# Reading a nanobody interface, substitution by substitution

The target is a Rho termination factor-like N-terminal domain-containing protein from Pseudanabaena sp. PCC 7367, or possibly one domain of it.

Target sequence: MAEIKHYREFLLNQEREVFLAGMRGQIPLEQAMHQLAETKSALASLRDRLVMLNIRQLKQLAVGSGIRYYSRLRKAELIEALAG

Starting nanobody sequence: QVQLVESGGGLVQAGGSLRLSCAASGYTDSIDIVGWFRQAPGKEREGVAAMDLDKGLTLYADSVKGRFTISRDKGKNTVYLQMDSLKPEDTATYYCAAILIYRGGRIREQWGQGTQVTVSS

A model of the two together, with the target as the first chain:
Amino acid sequence: MAEIKHYREFLLNQEREVFLAGMRGQIPLEQAMHQLAETKSALASLRDRLVMLNIRQLKQLAVGSGIRYYSRLRKAELIEALAG
Amino acid sequence: QVQLVESGGGLVQAGGSLRLSCAASGYTDSIDIVGWFRQAPGKEREGVAAMDLDKGLTLYADSVKGRFTISRDKGKNTVYLQMDSLKPEDTATYYCAAILIYRGGRIREQWGQGTQVTVSS
């Protein structure tokens, strides 16, 4: 994902697809619960995951998210802008 | 810490109804998903119903659709399984399980001790 908005949208779509698969009986319910949990965990940890990225990766995400003046921001400021 | 306690099991005739309760205590704000599972002797555990507490969305095993309903009472931190039109095949130990998702994305899974449901013909 080149921008945070697209990564978040990807996770939300994955959440929907897992739910539908469980509702249709295509995967066992316990598997659906665990996959939903992993997707929800990724959504909840998005800020913490941004902390794990290097400055180059964060700037790439900032470009994709339309953040202005991103080249002047420090890592912490980039993370705040991307997670907000 | 979260503790889960199931109740409401018992002996019932086929065609009857039971309502199971899963009462959560402790730090319950992190509970995101609750599920009901069952295990009969000599069989693998199977999921019965689940609820995404944030969105209110529900899932059911095909074998119980139209007969079982998962619901919650937000004020009591309790999730229910209403079991109607019970069949002898529904006989099992029923467990509730909660998936907790904390800030930062850490996942914990908690299980209750189980409650017995026996459906006689």

The site is helical. Target residues F19, M23, L29, M33, L36 and A37 offer a nonpolar surface, with charged E15, E30, K40 and D48 around it. Numbering is sequential along each chain, rather than by an antibody scheme.

Every structure and binding outcome here comes from computation, not measurement. Each design is made from the current lead, initially the starting nanobody, and compared with it. Substitutions are always in the binder.

## L to Y at position 59, I to V at position 99

Do these substitutions improve affinity for the target?

Prediction: No, affinity drops sharply. In the current lead, binder L59 in CDR2 nestles against target F19, G22, M23 and L29, while I99 in CDR3 touches target M33 and A37. The new design has no reliable pose. Tyrosine may be too bulky for leucine's niche, though valine's shorter reach could also matter.

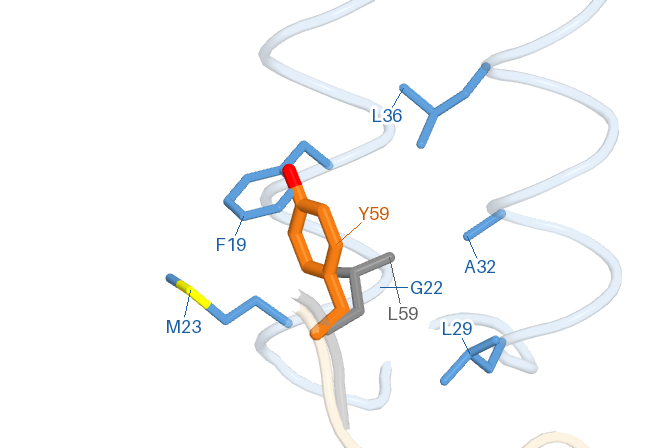
L to Y at position 59, overlaid on the earlier pose near target F19, G22, M23 and L29, with the old side chain gray, the new one orange and the target blue. Each close-up shows one of several predicted models, with close polar atoms joined by dashes; a bond that most other predictions lack is treated as absent in the text.

## I to D at position 101, G to F at position 105

Might this design be expected to bind more poorly?

Prediction: Yes, far more poorly. In CDR3, binder I101 rests on target A37 and K40, and the G105 backbone hydrogen-bonds to target S41. No dependable pose emerges after the change. Putting a charge into a nonpolar contact could be costly, as could loading a flexible glycine position with a ring.

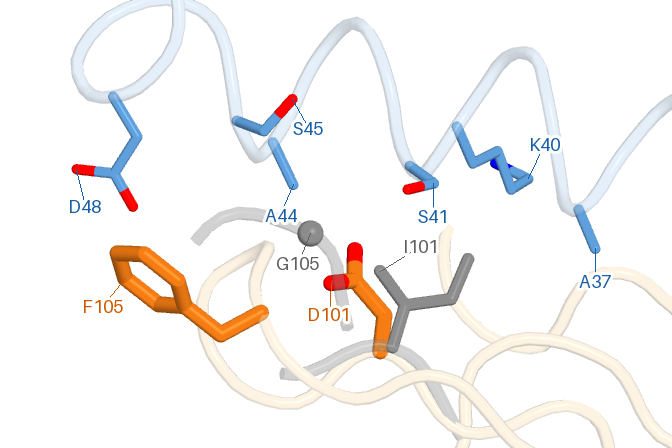
I to D at position 101 and G to F at position 105, overlaid on the earlier pose near target A37, K40 and S41.

## I to T at position 33, L to E at position 57

Would one anticipate weaker binding than the current lead's?

Prediction: Yes, much weaker. Binder I33 in CDR1 contacts target M33, L36, A37 and K40, and L57 in CDR2 leans on target F19. Both replacements are more polar, and the design cannot be placed with confidence. Lost hydrophobic packing is a plausible cause, and glutamate might also repel target E15.

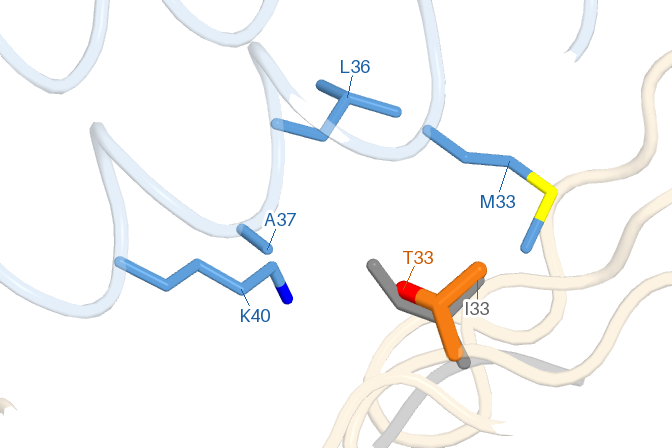
T replacing I at position 33, beside target M33, L36, A37 and K40.

## L to E at position 59, I to L at position 99

We need a binder at least as good as the current lead. Does this design clear that bar?

Prediction: No, it falls far short. Binder L59 and I99 both lie on nonpolar target surface, and no convincing pose remains without them. Leucine preserves the chemistry at 99, so suspicion falls on a carboxylate facing target F19, M23 and L29, although the pair cannot be separated.

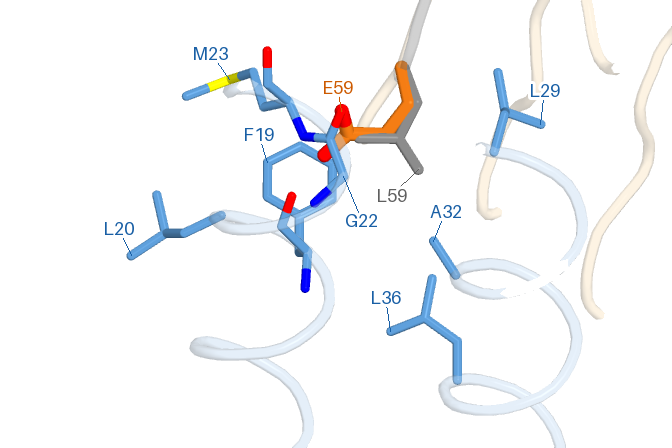
L to E at position 59, overlaid on the earlier pose near target F19, M23 and L29.

## L to R at position 57, I to D at position 99

How does this design bind compared with the current lead?

Prediction: About equally well. Binder R57 keeps the contact with target F19 and adds a salt bridge to E15. Binder D99 gives up target M33, still touches A37 and hydrogen-bonds to H34. Binder D54 also gains a salt bridge to target K40. New polar contacts may offset lost packing, and the starting design remains the current lead.

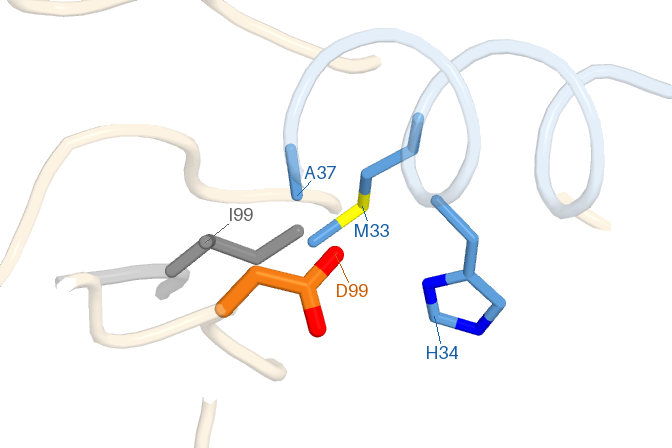
D replacing I at position 99, beside target M33, H34 and A37.

## D to P at position 52, E to F at position 109

Would this design be preferred for engaging the target?

Prediction: No, the current lead binds better. Binder D52 in CDR2 forms a salt bridge with target K40, despite sitting near the like-charged E15. Binder E109 in CDR3 hydrogen-bonds to target H34, close to E30. Neither new side chain can make those bonds, and the pose becomes uncertain. Proline may also distort the loop.

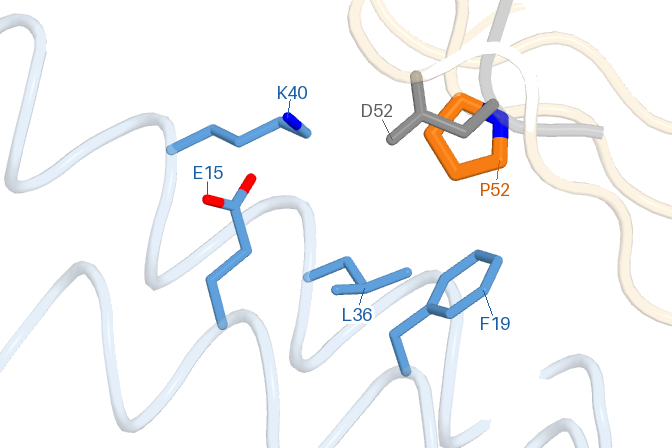
P replacing D at position 52, near target E15, F19, L36 and K40.

## D to E at position 54, E to K at position 109

Does this pair of substitutions raise affinity?

Prediction: Yes, affinity improves. Binder D54 in CDR2 has no steady contact, whereas the longer E54 reaches target K40 for a salt bridge, albeit near E15. At 109, lysine turns a like-charge encounter with target E30 into a salt bridge and keeps the hydrogen bond to H34. Better charge pairing probably explains the gain, and this design becomes the current lead.

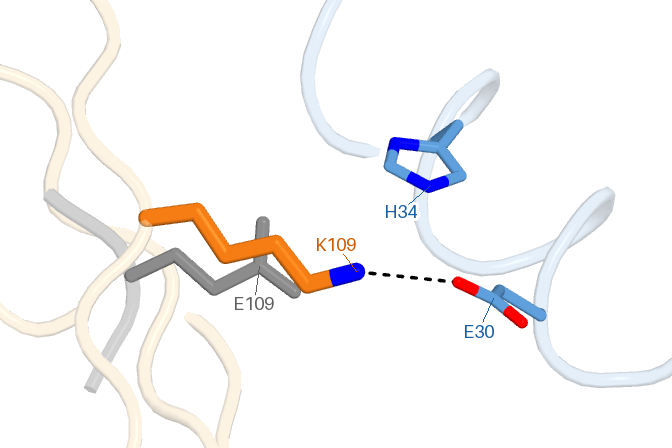
K replacing E at position 109, beside target E30 and H34.

## I to L at position 33, R to Y at position 108

Should we expect poorer binding from this design?

Prediction: No, it should bind better. Binder L33 keeps target L36, A37 and K40 but loses isoleucine's contact with target M33. Position 108 in CDR3 makes no steady contact before or after. The contacts do not explain the improvement, and both substitutions carry forward into the current lead.

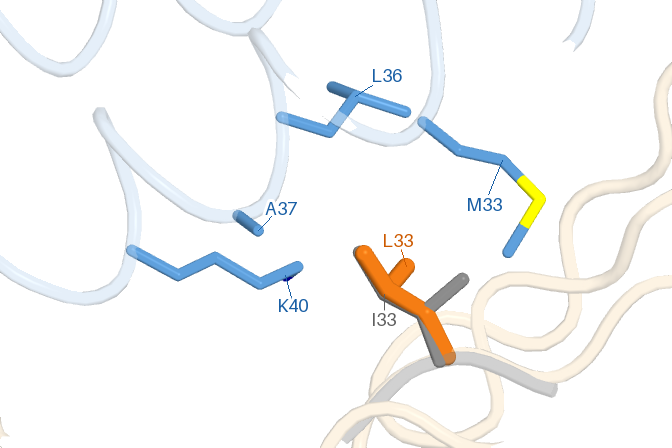
L replacing I at position 33, beside target M33, L36, A37 and K40.

## L to Y at position 57, G to Q at position 105

Is this design likely to bind less well than the current lead?

Prediction: Yes, weaker binding is anticipated. Binder Y57 touches target F19, as leucine does. Binder Q105 keeps the backbone bond to target S41, adds packing on A44 and S45, and hydrogen-bonds to D48. Elsewhere, binder L33 regains target M33 while binder I101 loses target A37. The added contacts bring no benefit overall, and the reason is unclear.

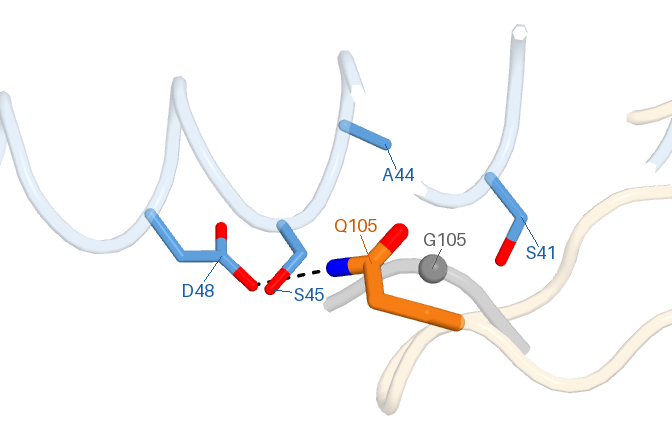
Q replacing G at position 105, beside target S41, A44, S45 and D48.

## L to H at position 33, K to R at position 55

Is this design at least a match for the current lead?

Prediction: No, it misses by a wide margin. Binder L33 sits against target L36, A37 and K40, and K55 in CDR2 pairs with target E15. The new design yields no trustworthy pose. Arginine preserves the charge, making histidine the likelier culprit: like threonine, it brings polarity to a hydrophobic contact.

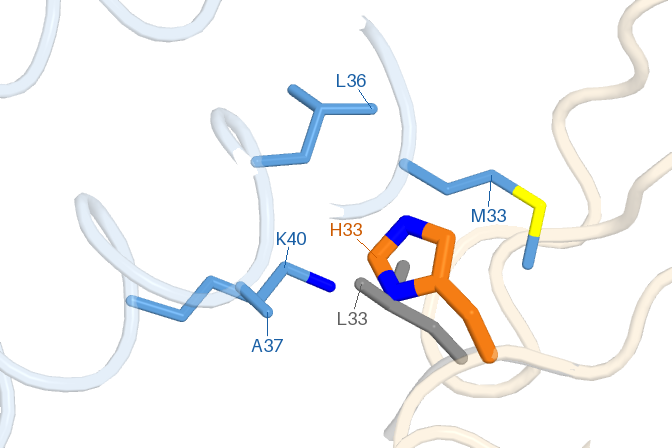
H replacing L at position 33, near target M33, L36, A37 and K40.

## L to Y at position 57, I to L at position 101

How does binding compare with that of the current lead?

Prediction: It is weaker. Binder Y57 again keeps target F19, while L101 retains target K40 and S41 but loses A37. Binder L33 gains target M33, the G104 backbone bonds to target D48, I107 leaves target E38, and E54 no longer crowds target E15. Both Y57 designs lose the contact between binder position 101 and target A37, so either that loss or the tyrosine itself could be responsible.

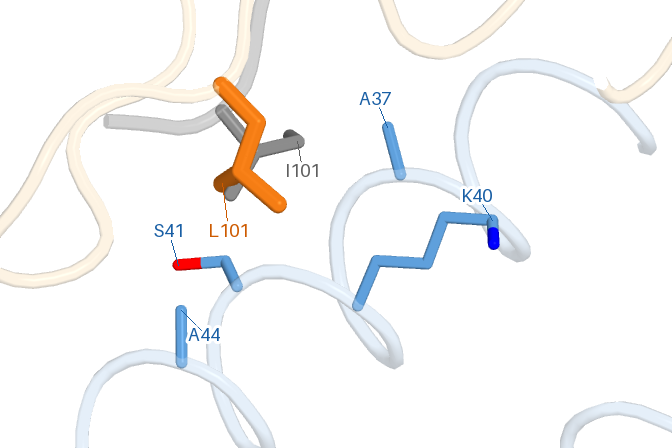
L replacing I at position 101, near target A37, K40 and S41.

## I to T at position 101, G to S at position 104

Is this design the better choice for engaging the target?

Prediction: No, the current lead binds far better. Binder I101 covers target A37, K40 and S41, whereas G104 in CDR3 only grazes target A44, S45 and D48. The altered design has no reliable pose. Threonine keeps isoleucine's branching but is smaller and polar, which may weaken packing; serine's share is unknown.

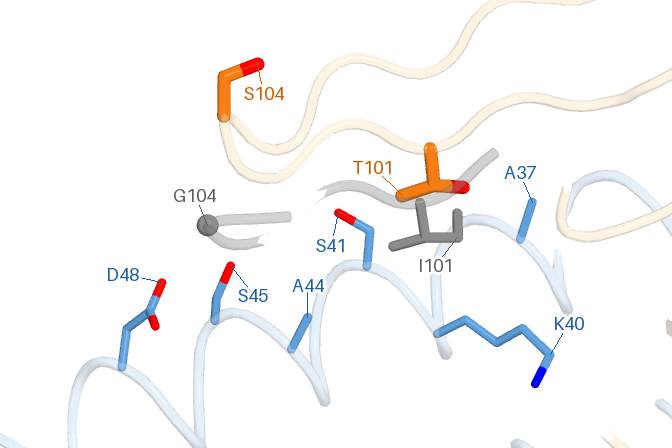
I to T at position 101 and G to S at position 104, near target A37, K40, S41, S45 and D48.

## D to G at position 52, L to T at position 59

Does affinity improve with these substitutions?

Prediction: No, it falls steeply. Glycine cannot supply binder D52's salt bridge to target K40, and threonine offers less nonpolar surface than L59 to target F19, G22, M23 and L29. Either loss could explain why no credible pose is found.

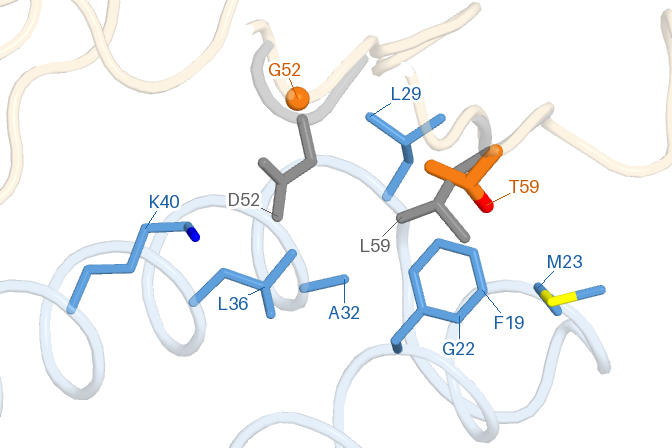
D to G at position 52 and L to T at position 59, overlaid on the earlier pose near target F19, M23, L29 and K40.

## R to K at position 103, K to R at position 109

Might this exchange be expected to weaken binding?

Prediction: No, binding should be similar. In CDR3, binder R103 forms a salt bridge with target D48, which K103 merely brushes. Binder K109 is only marginally in touch with target E30 in the current lead's model, and R109 hydrogen-bonds to target H34 instead. Both positions stay positive, perhaps explaining the tolerance. Neither substitution is kept.

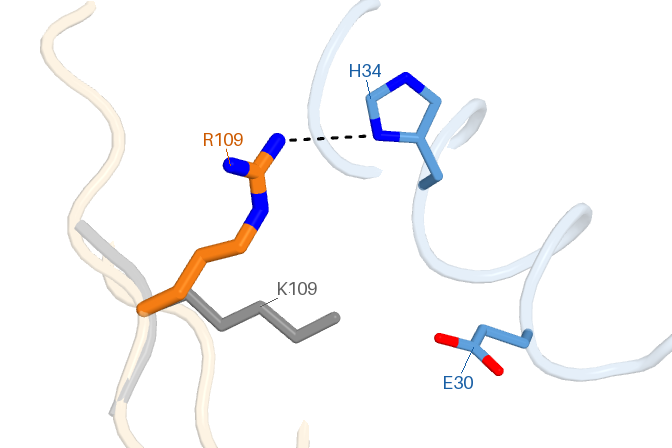
R replacing K at position 109, near target E30 and H34.

## K to N at position 55, L to Q at position 57

Would one anticipate this design binding less well?

Prediction: No, comparable binding is anticipated. Binder N55 loses lysine's salt bridge to target E15 and makes no steady contact, while Q57 still lies against target F19. The bridge appears dispensable here, and glutamine's methylene groups may stand in for leucine. The current lead is unchanged.

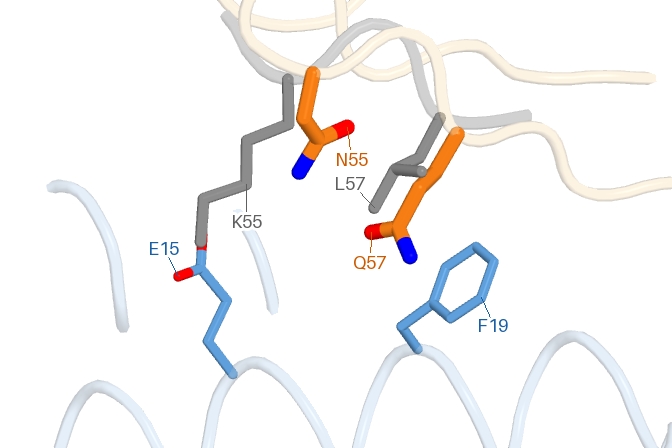
K to N at position 55 and L to Q at position 57, near target E15 and F19.

## D to K at position 52, G to F at position 105

Does this design meet the standard of the current lead?

Prediction: No, it falls well below it. Lysine at binder position 52 might attract target E15, but it puts a positive charge where aspartate pairs with target K40. Phenylalanine again replaces the glycine whose backbone bonds to target S41. The pose is unresolved, and either substitution could be the cause.

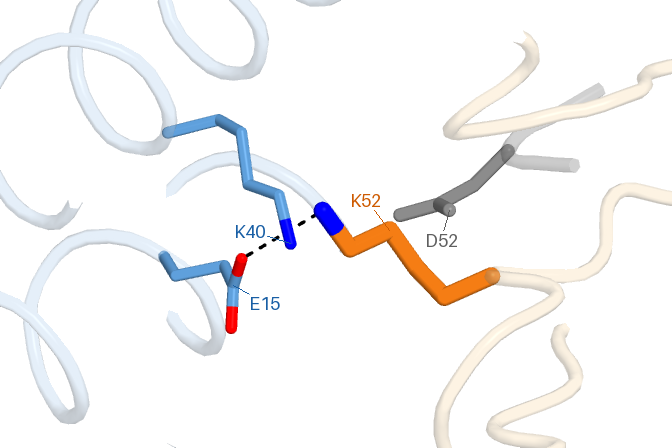
K replacing D at position 52, near target E15 and K40.

## V to T at position 34, G to D at position 104

How well does this design bind next to the current lead?

Prediction: Much the same. Binder position 34 in CDR1 only skims target M33 with either side chain. Binder D104 forms a backbone hydrogen bond to target S45, where glycine makes glancing contact. Both positions seem peripheral, which hints that T101 rather than S104 drives the earlier loss. These substitutions are not carried forward.

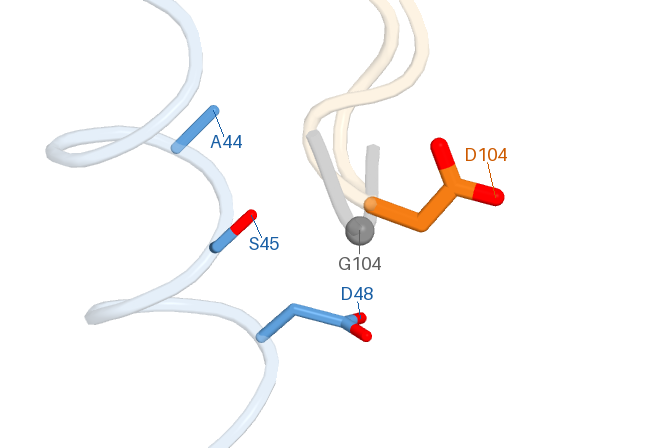
D replacing G at position 104, near target A44, S45 and D48.

## A to V at position 50, L to A at position 100

Would this design be preferred over the current lead?

Prediction: Yes, it binds better. Binder V50 in CDR2 touches target L29 and M33, as alanine does, and its extra bulk may fill the space more snugly. Position 100 in CDR3 has no steady contact either way, but could act through loop shape. Binder L33 regains target M33, while I107 loses target E38. Both substitutions are kept, with the credit unresolved.

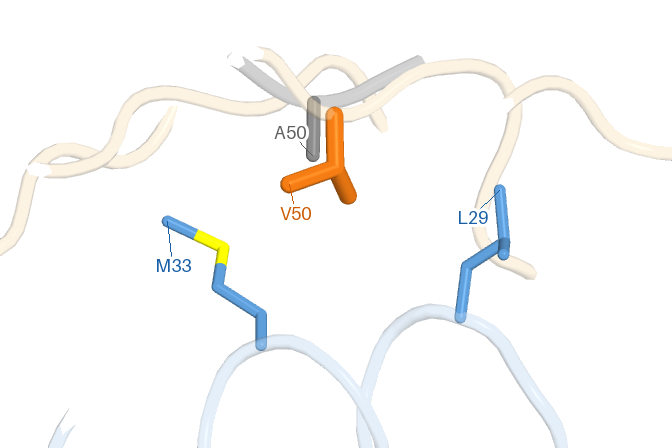
V replacing A at position 50, beside target L29 and M33.

## The final design

This last design is the best overall, with a confidently modelled interface and far better predicted binding than the start. It carries binder residues L33, V50, E54, A100, Y108 and K109.

Final sequence: QVQLVESGGGLVQAGGSLRLSCAASGYTDSIDLVGWFRQAPGKEREGVAVMDLEKGLTLYADSVKGRFTISRDKGKNTVYLQMDSLKPEDTATYYCAAIAIYRGGRIYKQWGQGTQVTVSS

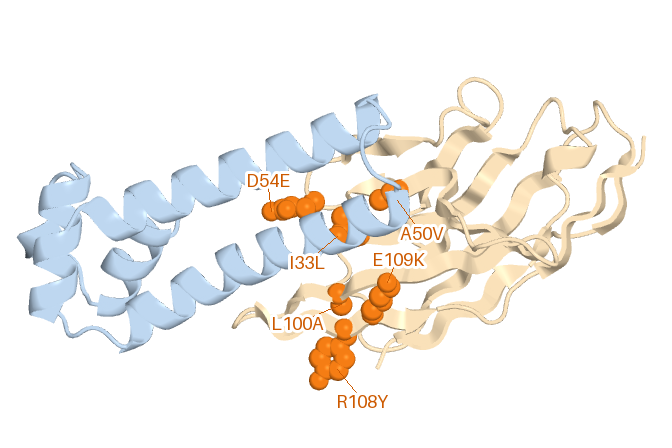
The final complex, with the target pale blue, the binder pale orange and side chains that differ from the start as orange spheres.

## What this target wants

The predictions favor an aliphatic core: binder L33 and V50 around target L29, M33 and L36, binder L59 against target F19 and M23, and binder I101 on target A37 and K40. Framework residues F37, R45 and K65 also contact the target, but are never varied.

Around that core, they favor complementary charges: acidic binder residues at 52 and 54 for target K40, and a basic one at 109 for target E30. Binder positions 55, 57, 99 and 104 accept some polar replacements without a predicted gain.

The predictions argue against polar side chains at binder positions 33, 59 and 101, removing the acid at 52, tyrosine at 57, and replacing glycine with something large at 105. Since substitutions always come in pairs, each of these preferences is an inference rather than an isolated effect.